# Side-chain changes in a nanobody against a bacterial isomerase

The target is bacterial 5-carboxymethyl-2-hydroxymuconate isomerase: MGAEQNRPCQMPHFIIEAAGALDAPDDRQAAMTIVANVGAAQTFINGDDIKVRLYPCADFLALDGRTSFLHITVRLLAGRTAEQKEMLACALRDALDERFAKIQSISIEICDMDPVSYKKRLA

The starting binder is a 117-residue nanobody (VHH): QLQLVESGGGLVQAGGSLRLSCTASGSTWAMGWFRQGPGKEREFVAVILIFDGFTYYVDSVKGRFTISRDNAKNTLYLQMNSLKSEDTAVYYCAALRKEGGAWVQYWGKGTRVTVSS

A model of the two together, with the target as the first chain:
Amino acid sequence: MGAEQNRPCQMPHFIIEAAGALDAPDDRQAAMTIVANVGAAQTFINGDDIKVRLYPCADFLALDGRTSFLHITVRLLAGRTAEQKEMLACALRDALDERFAKIQSISIEICDMDPVSYKKRLA
Amino acid sequence: QLQLVESGGGLVQAGGSLRLSCTASGSTWAMGWFRQGPGKEREFVAVILIFDGFTYYVDSVKGRFTISRDNAKNTLYLQMNSLKSEDTAVYYCAALRKEGGAWVQYWGKGTRVTVSS
């Protein structure tokens, strides 16, 4: 009995890169919690599968002179429509902008994972 | 071990209102509501972050539902107005708390809301 056979098909990973932003521990936790719950609000995502992680950038450069940005990469199993991906990306951008209006750049990318090569085990 | 006790569910006519309550037995970092309709997976409804009061709602309830919290009582509320038949579900209180080095999500037993036409 393989655990992969009984899992919802999404398996989303939300990866937050923070540059010049989210220096306070409560802000980091707020960002991760917001991202998790925005993901869980999507009808095509099972919230129990969501994993969120945050990487503070030690060094960064924005050529336009901005001193802060967030970038969120979402990895989820292929099979979502372009509309579903756009809805998720807009929801993430809007929620993060609402809470963190002083961060100068917020960007979101939704990337497909190949269901043949993505495997997961839960203990 | 955090305990969450929900109340306030019941039968209501479409267009009506209900207020759900959830009392936590200890401190929380965030609290929220999820719901599970017949034959469906549990879905997110709303969350409130305790330290700054930030709220987020699923689109289908925006403008109709309001999440709030009484910090002194460790009690979470969900005011549900303009109820629709698709709001029929078991509503679960959820809370997030740090236990040692890990974040743990706790769940209540649920309270049933039935919206009749």
């Amino acid at each position: 009995m393989g655990a992969e056979q009984n899992r919802p098909c999404q398996m989303p990973h939300f990866i937050i890169e923070a540059a010049g932003a989210l220096d306070a521990p409560d802000d980091r936790q707020a960002a991760m919690t917001i991202v998790a719950n925005v993901g869980a609000a999507q009808t095509f995502i099972n919230g129990d599968d969501i994993k969120v992680r945050l990487y503070p950038c030690a060094d960064f450069l924005a050529l336009d002179g901005r001193t802060s940005f967030l970038h969120i990469t979402v990895r989820l199993l292929a099979g979502r429509t372009a509309e579903q991906k756009e809805m998720l990306a807009c929801a993430l951008r809007d929620a993060l902008d609402e809470r963190f209006a002083k961060i100068q750049s917020i960007s979101i990318e939704i990337c497909d994972m190949d269901p043949v090569s993505y495997k997961k085990r839960l203990a | 071990q955090l305990q969450l006790v929900e109340s306030g569910g019941g039968l209501v006519q479409a267009g009506g209102s209900l207020r759900l309550s959830c009392t936590a037995s200890g401190s929380t970092w965030a609290m929220g509501w999820f719901r599970q309709g017949p034959g469906k997976e549990r879905e997110f409804v709303a969350v409130i972050l305790i330290f700054d009061g930030f709220t987020y709602y699923v689109d289908s309830v925006k403008g109709r539902f309001t999440i709030s919290r009484d910090n002194a009582k460790n009690t979470l509320y969900l005011q549900m107005n303009s109820l629709k038949s698709e709001d029929t579900a078991v509503y679960y209180c959820a809370a997030l708390r740090k236990e040692g080095g890990a974040w743990v999500q706790y769940w209540g037993k649920g309270t049933r809301v039935t919206v009749s036409s």

The site is mostly helical. One stretch of the target presents polar Asp26, Gln29, Thr33 and Asn37 among nonpolar Ala30, Met32, Ile34, Val38, Ala40 and Ala41. Another supplies Ala95, Glu98 and Arg99, while target Asp48 adds a further charge.

Residues are numbered sequentially along each chain, without an antibody numbering scheme. All structures and binding effects here are computed, and none is measured in a laboratory. Each mutant is built on, and compared with, the incumbent, meaning the best design so far.

## Tyr56Asp + Trp103Leu

Binder Tyr56 rests against target Val38 and Ala95, while binder Trp103 lies against target Gln29 and hydrogen-bonds to it. With both replaced, the mutant is predicted to underperform the incumbent by a wide margin.

It cannot be placed reliably on the target. A charge beside nonpolar residues could be costly, as could a lost hydrogen bond, but this pair alone cannot separate the two. The starting design stays.

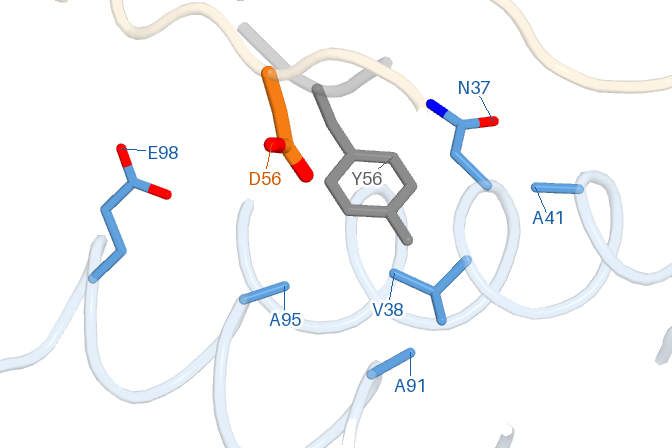
Tyr56Asp near target Val38 and Ala95, with the old side chain gray, the new one orange and target residues blue. In every panel, a dashed line is a polar contact in that particular model; the text counts only contacts that most of the models share.

## Asp52Thr

Binder Asp52 forms a salt bridge with target Arg99. Introduced into the incumbent, Asp52Thr produces a large loss in predicted binding.

The modelled complex is too uncertain to yield contacts. Threonine is polar but neutral, so the missing charge pair is a plausible cause. Aspartate is retained.

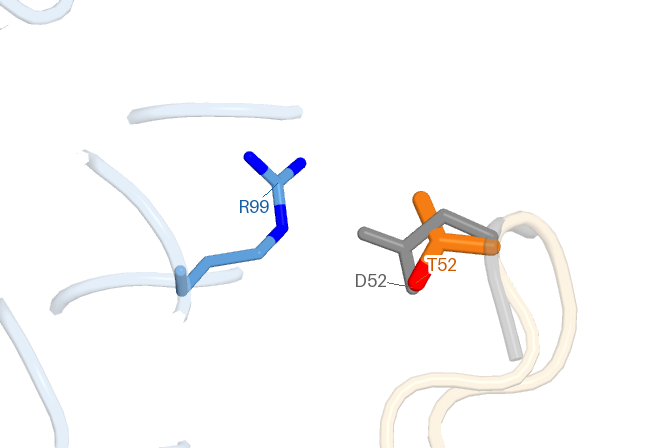
Asp52Thr beside target Arg99, with the mutant laid onto the incumbent's pose.

## Phe54Ile

The ring of binder Phe54 sits against target Ile34, Glu98 and Arg99, spanning both helical stretches. Once isoleucine replaces it, the computed interaction weakens sharply.

No dependable binding geometry emerges, and the change is dropped. Hydrophobicity alone seems insufficient: a shorter, branched side chain probably cannot cover the same surface as a flat ring.

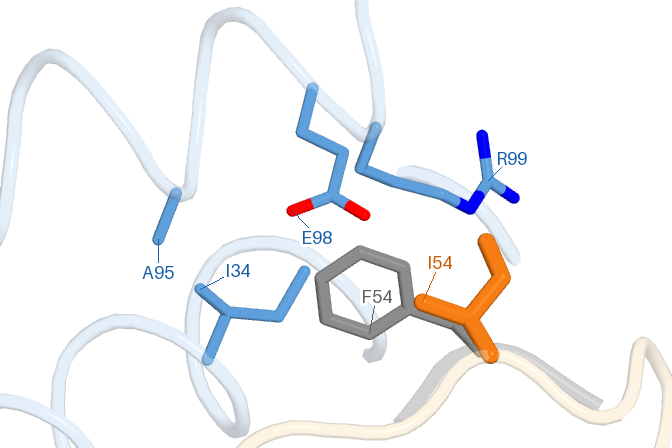
Phe54Ile overlaid on the incumbent's pose, among target Ile34, Glu98 and Arg99.

## Phe54Arg + Trp103Arg

Arginine replaces two binder aromatics: Phe54, which touches target Ile34, Glu98 and Arg99, and Trp103, which touches target Gln29. From what the model says, the pair likely diminishes binding greatly.

The mutant's placement is unresolved. Arginine at 54 could in principle pair with target Glu98, but it would also lie near nonpolar Ile34 and positive Arg99. Neither change can be blamed separately, and neither is kept.

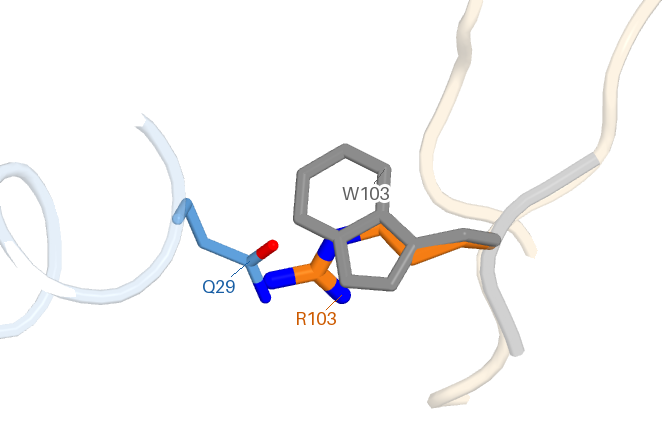
Trp103Arg near target Gln29, superimposed on the incumbent's pose.

## Asp52Pro

Proline now replaces binder Asp52, the partner of target Arg99. In the prediction, this binder falls far short of the incumbent.

There is no trustworthy complex to inspect. Proline removes the charge, as threonine does, and may also distort the loop by restricting its backbone. Asp52 stays.

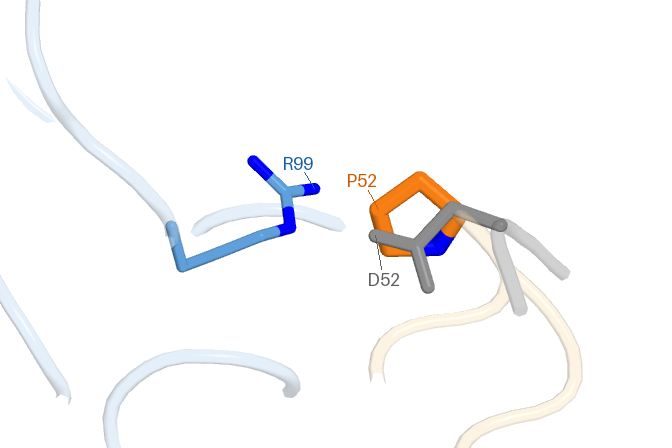
Asp52Pro and target Arg99, shown in the incumbent's pose.

## Trp103Leu

This change, now made alone, removes the binder indole that touches and hydrogen-bonds to target Gln29. It produces a gain in predicted binding, and the mutant becomes the incumbent.

Leu103 still meets Gln29, without the hydrogen bond. Elsewhere, binder Trp29 gains a hydrogen bond to target Thr33, binder Leu96 settles against that same threonine, and binder Lys98 forms a salt bridge with target Asp26. The smaller side chain may let its neighbors seat better. The result also points to Tyr56Asp as the damaging change in the first mutant.

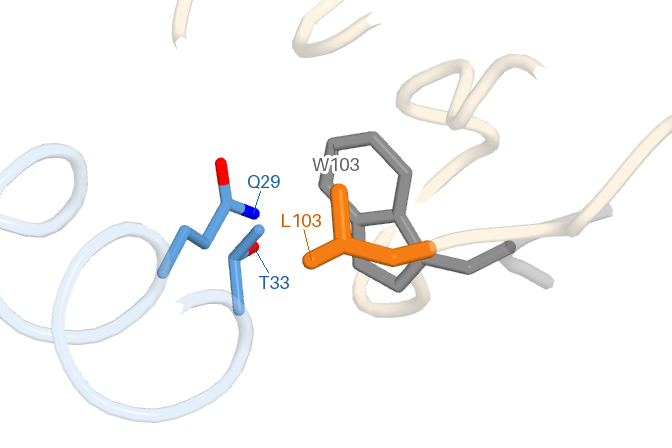
Trp103Leu beside target Gln29 and Thr33.

## Trp29Thr

Binder Trp29 covers target Asp26, Gln29 and Ala30 and hydrogen-bonds to Thr33. Once threonine is introduced, the modelled interaction strengthens, so Thr29 is carried forward with Leu103.

Thr29 only grazes target Gln29. Binder Leu103 now reaches target Met32, while binder Lys98 loses its salt bridge to target Asp26 and a hydrogen bond to target Gln29. With so much lost, the contacts do not readily explain the gain, though relief of crowding is one possibility.

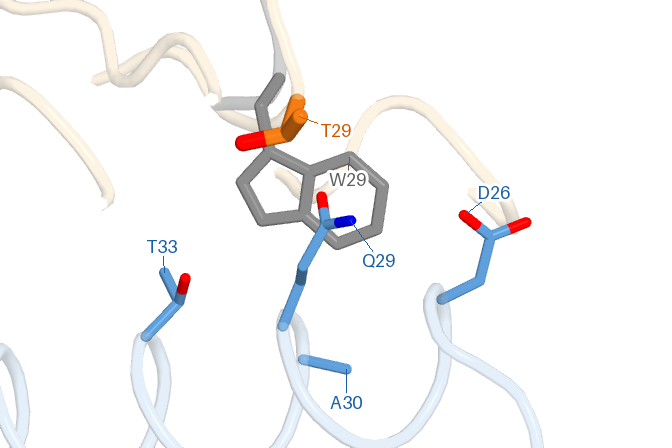
Trp29Thr with target Asp26, Gln29, Ala30 and Thr33.

## Ala30His + Leu49Tyr

Binder Ala30 makes only glancing contact with target Thr33, while binder Leu49 nestles against target Ala30, Thr33 and Ile34. The model suggests that these two changes diminish binding severely.

It finds no convincing arrangement for the complex. Both new side chains are larger and may crowd the helix, although either could be responsible. The incumbent stands.

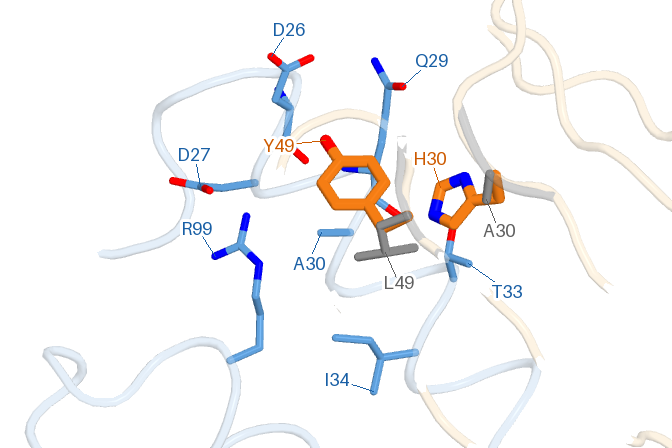
Ala30His + Leu49Tyr laid onto the incumbent's pose, near target Ala30, Thr33 and Ile34.

## Phe51Leu + Leu103Phe

Binder Phe51 leans on target Asp26, and binder Leu103 on target Gln29 and Met32. The double mutant is predicted to underperform the incumbent and is set aside.

Both new side chains keep the same partners, but binder Lys98 loses contact with target Gln29. The larger ring at 103 may displace it, though this mutant cannot apportion the loss between the changes.

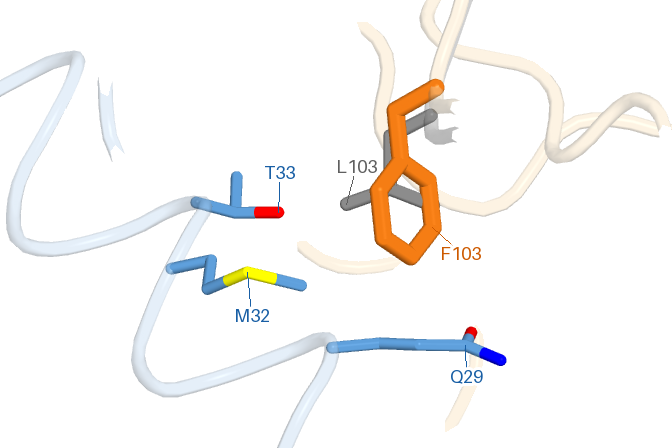
Leu103Phe near target Gln29, Met32 and Thr33.

## Val47Ala + Tyr56Arg

Binder Val47 touches target Asn37, and binder Tyr56 lies over target Val38 and Ala95. Introduced together, the changes produce a steep loss in computed binding, and both are discarded.

The new contacts cannot be assigned with confidence. Alanine may leave a gap, and arginine brings charge to a nonpolar patch. The latter would fit the result with aspartate at 56, but it is not isolated here.

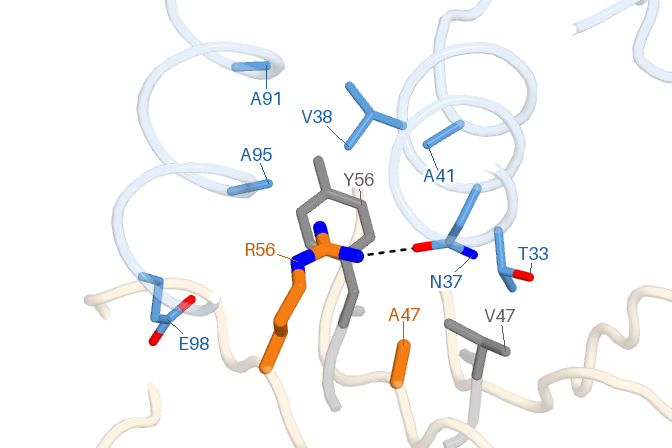
Val47Ala + Tyr56Arg with target Asn37, Val38 and Ala95.

## Thr29Tyr + Phe51His

Binder Thr29 just brushes target Gln29, while binder Phe51 rests on target Asp26. Once both changes are made, the predicted interaction weakens, leaving the incumbent in place.

Tyr29 hydrogen-bonds to the target backbone at Asp26 and Ala30 and lies against Gln29 and Ala30. However, His51 scarcely reaches Asp26, binder Lys98 loses target Gln29, and binder Leu103 loses target Met32. That Met32 contact is also absent with tryptophan at 29, so a large ring there may gain contacts at its neighbors' expense. His51 could also contribute to the loss.

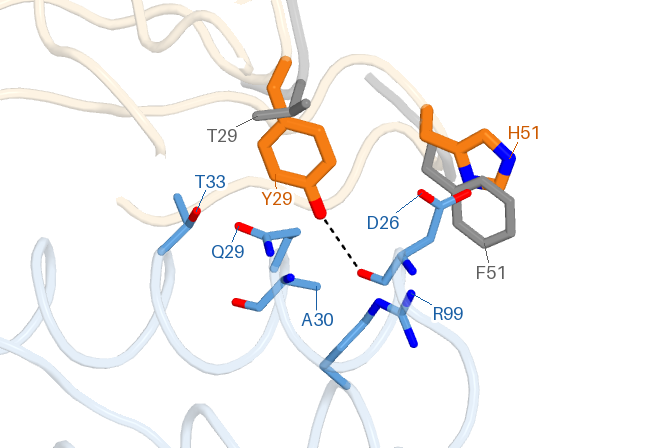
Thr29Tyr + Phe51His near target Asp26, Gln29 and Ala30.

## Phe54Leu

Leucine replaces the binder ring that contacts target Ile34, Glu98 and Arg99. According to the model, this likely diminishes binding greatly.

No reliable pose results, and Phe54 remains. Leucine and isoleucine branch differently yet both fare badly, which suggests that the ring's size and flatness matter.

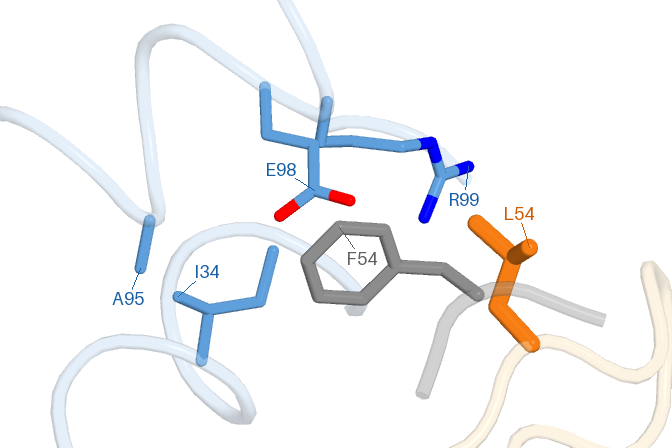
Phe54Leu among target Ile34, Ala95, Glu98 and Arg99.

## Leu103Phe

Binder Leu103, in contact with target Gln29 and Met32, is now the only residue changed. The mutant is expected to underperform the incumbent, so leucine stays.

Phe103 keeps both partners, and binder Thr29 makes fuller contact with target Gln29. However, binder Leu96 and Lys98 lose target Thr33 and Gln29, respectively. Both tryptophan and phenylalanine rank below leucine here, perhaps because their bulk holds neighboring residues off the helix.

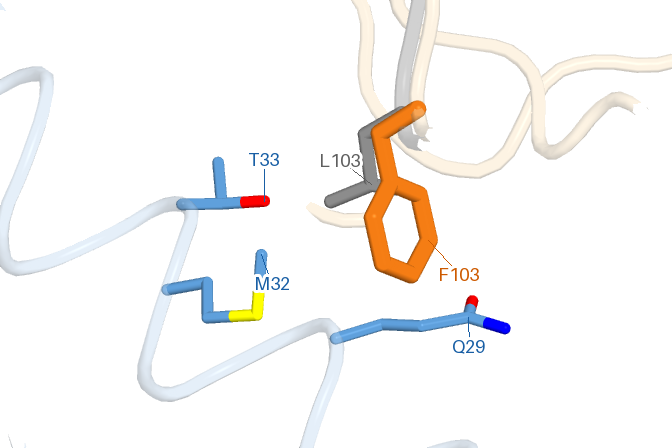
Leu103Phe alongside target Gln29, Met32 and Thr33.

## Asp52Tyr

In the incumbent, binder Asp52 both lies against target Arg99 and pairs with its charge. Introducing tyrosine produces a large predicted loss in binding, and the change is rejected.

The bound arrangement is uncertain. Aromatic rings can stack on arginine, but that does not appear to compensate here. Threonine, proline and tyrosine all lack the negative charge, which is the simplest explanation for their shared outcome.

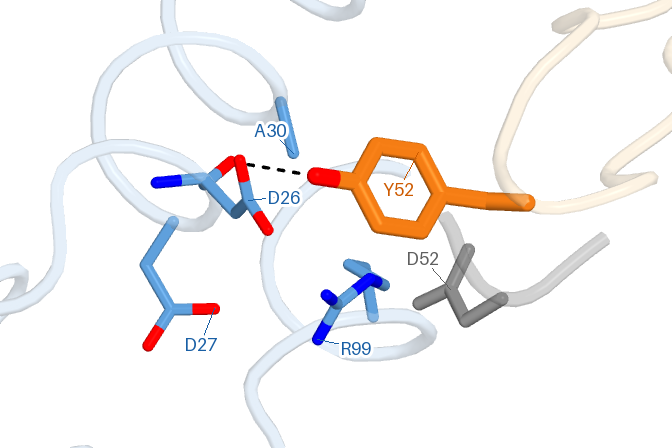
Asp52Tyr with target Asp26, Asp27, Ala30 and Arg99.

## Phe51Asn + Leu96Gln

Binder Phe51 touches target Asp26, and binder Leu96 touches target Thr33. Once the two amides are introduced, the computed interaction strengthens, and this mutant becomes the incumbent.

Asn51 hydrogen-bonds to Asp26, while Gln96 keeps the contact with Thr33 and adds a hydrogen bond to it. Each change gives a polar target residue a polar partner, which plausibly offsets the cost of displacing water. The credit belongs to the pair, since neither is tested alone.

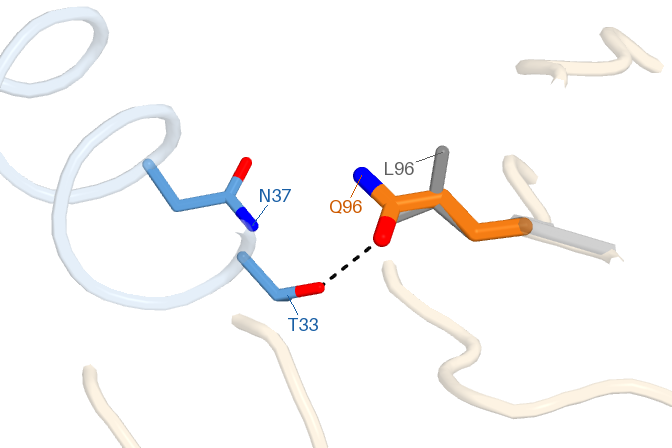
Leu96Gln near target Thr33 and Asn37.

## Tyr56Met

Flexible methionine replaces binder Tyr56, which spans target Val38 and Ala95. From what the model says, this likely diminishes binding, so tyrosine is kept.

Met56 contacts target Ile34, Asn37 and Val38 but no longer Ala95. It engages only one helical stretch, which may explain the loss. The penalty is milder than in the double mutants with a charge at 56, consistent with a preference for an uncharged side chain.

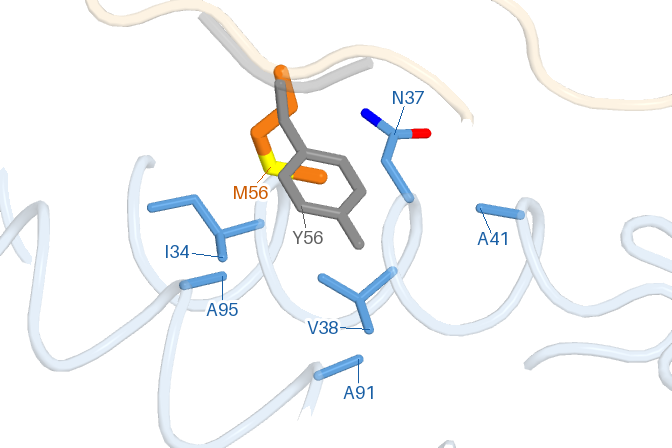
Tyr56Met among target Ile34, Asn37, Val38 and Ala95.

## Trp29Thr + Phe51Asn + Leu96Gln + Trp103Leu

The best design overall carries these four changes. It ranks far above the start in predicted binding, and its interface is modelled with confidence.

Its sequence is: QLQLVESGGGLVQAGGSLRLSCTASGSTTAMGWFRQGPGKEREFVAVILINDGFTYYVDSVKGRFTISRDNAKNTLYLQMNSLKSEDTAVYYCAAQRKEGGALVQYWGKGTRVTVSS

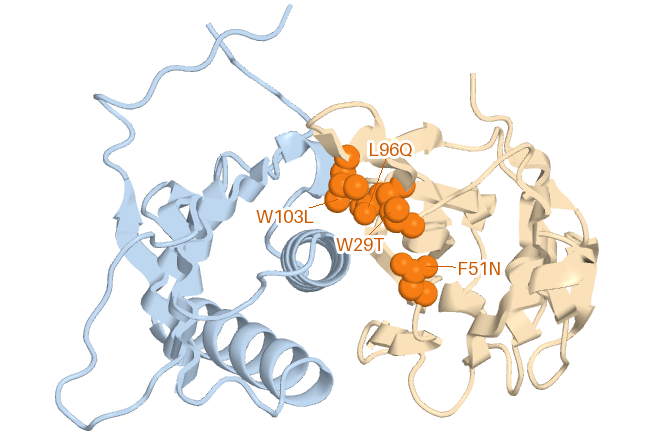
The final complex, with the target pale blue, the binder pale orange and side chains that differ from the start as orange spheres.

## What this target wants from a binder

The predictions favor aspartate at binder position 52 to pair with target Arg99, and two rings bridging the helical stretches: Phe54 against target Ile34, Glu98 and Arg99, and Tyr56 against target Val38 and Ala95. Binder Val47 and Leu49 add compact nonpolar contacts, though each is varied only in a double mutant. Binder Phe34, Phe44 and Val58 also touch the target, and binder Arg42 pairs with target Asp48, but their importance is untested.

Toward target Asp26 and Thr33, the predictions favor hydrogen-bonding amides at binder positions 51 and 96, taken together. They also prefer a small residue such as threonine at binder position 29, and leucine at 103 facing target Gln29 and Met32.

They disfavor removing the charge at 52, replacing the rings at 54 and 56, placing large aromatics at 29 or 103, and enlarging 30 and 49 together. On this surface, a side chain that touches more of the target does not necessarily improve predicted binding, so its effect on neighboring contacts needs as much attention as its own.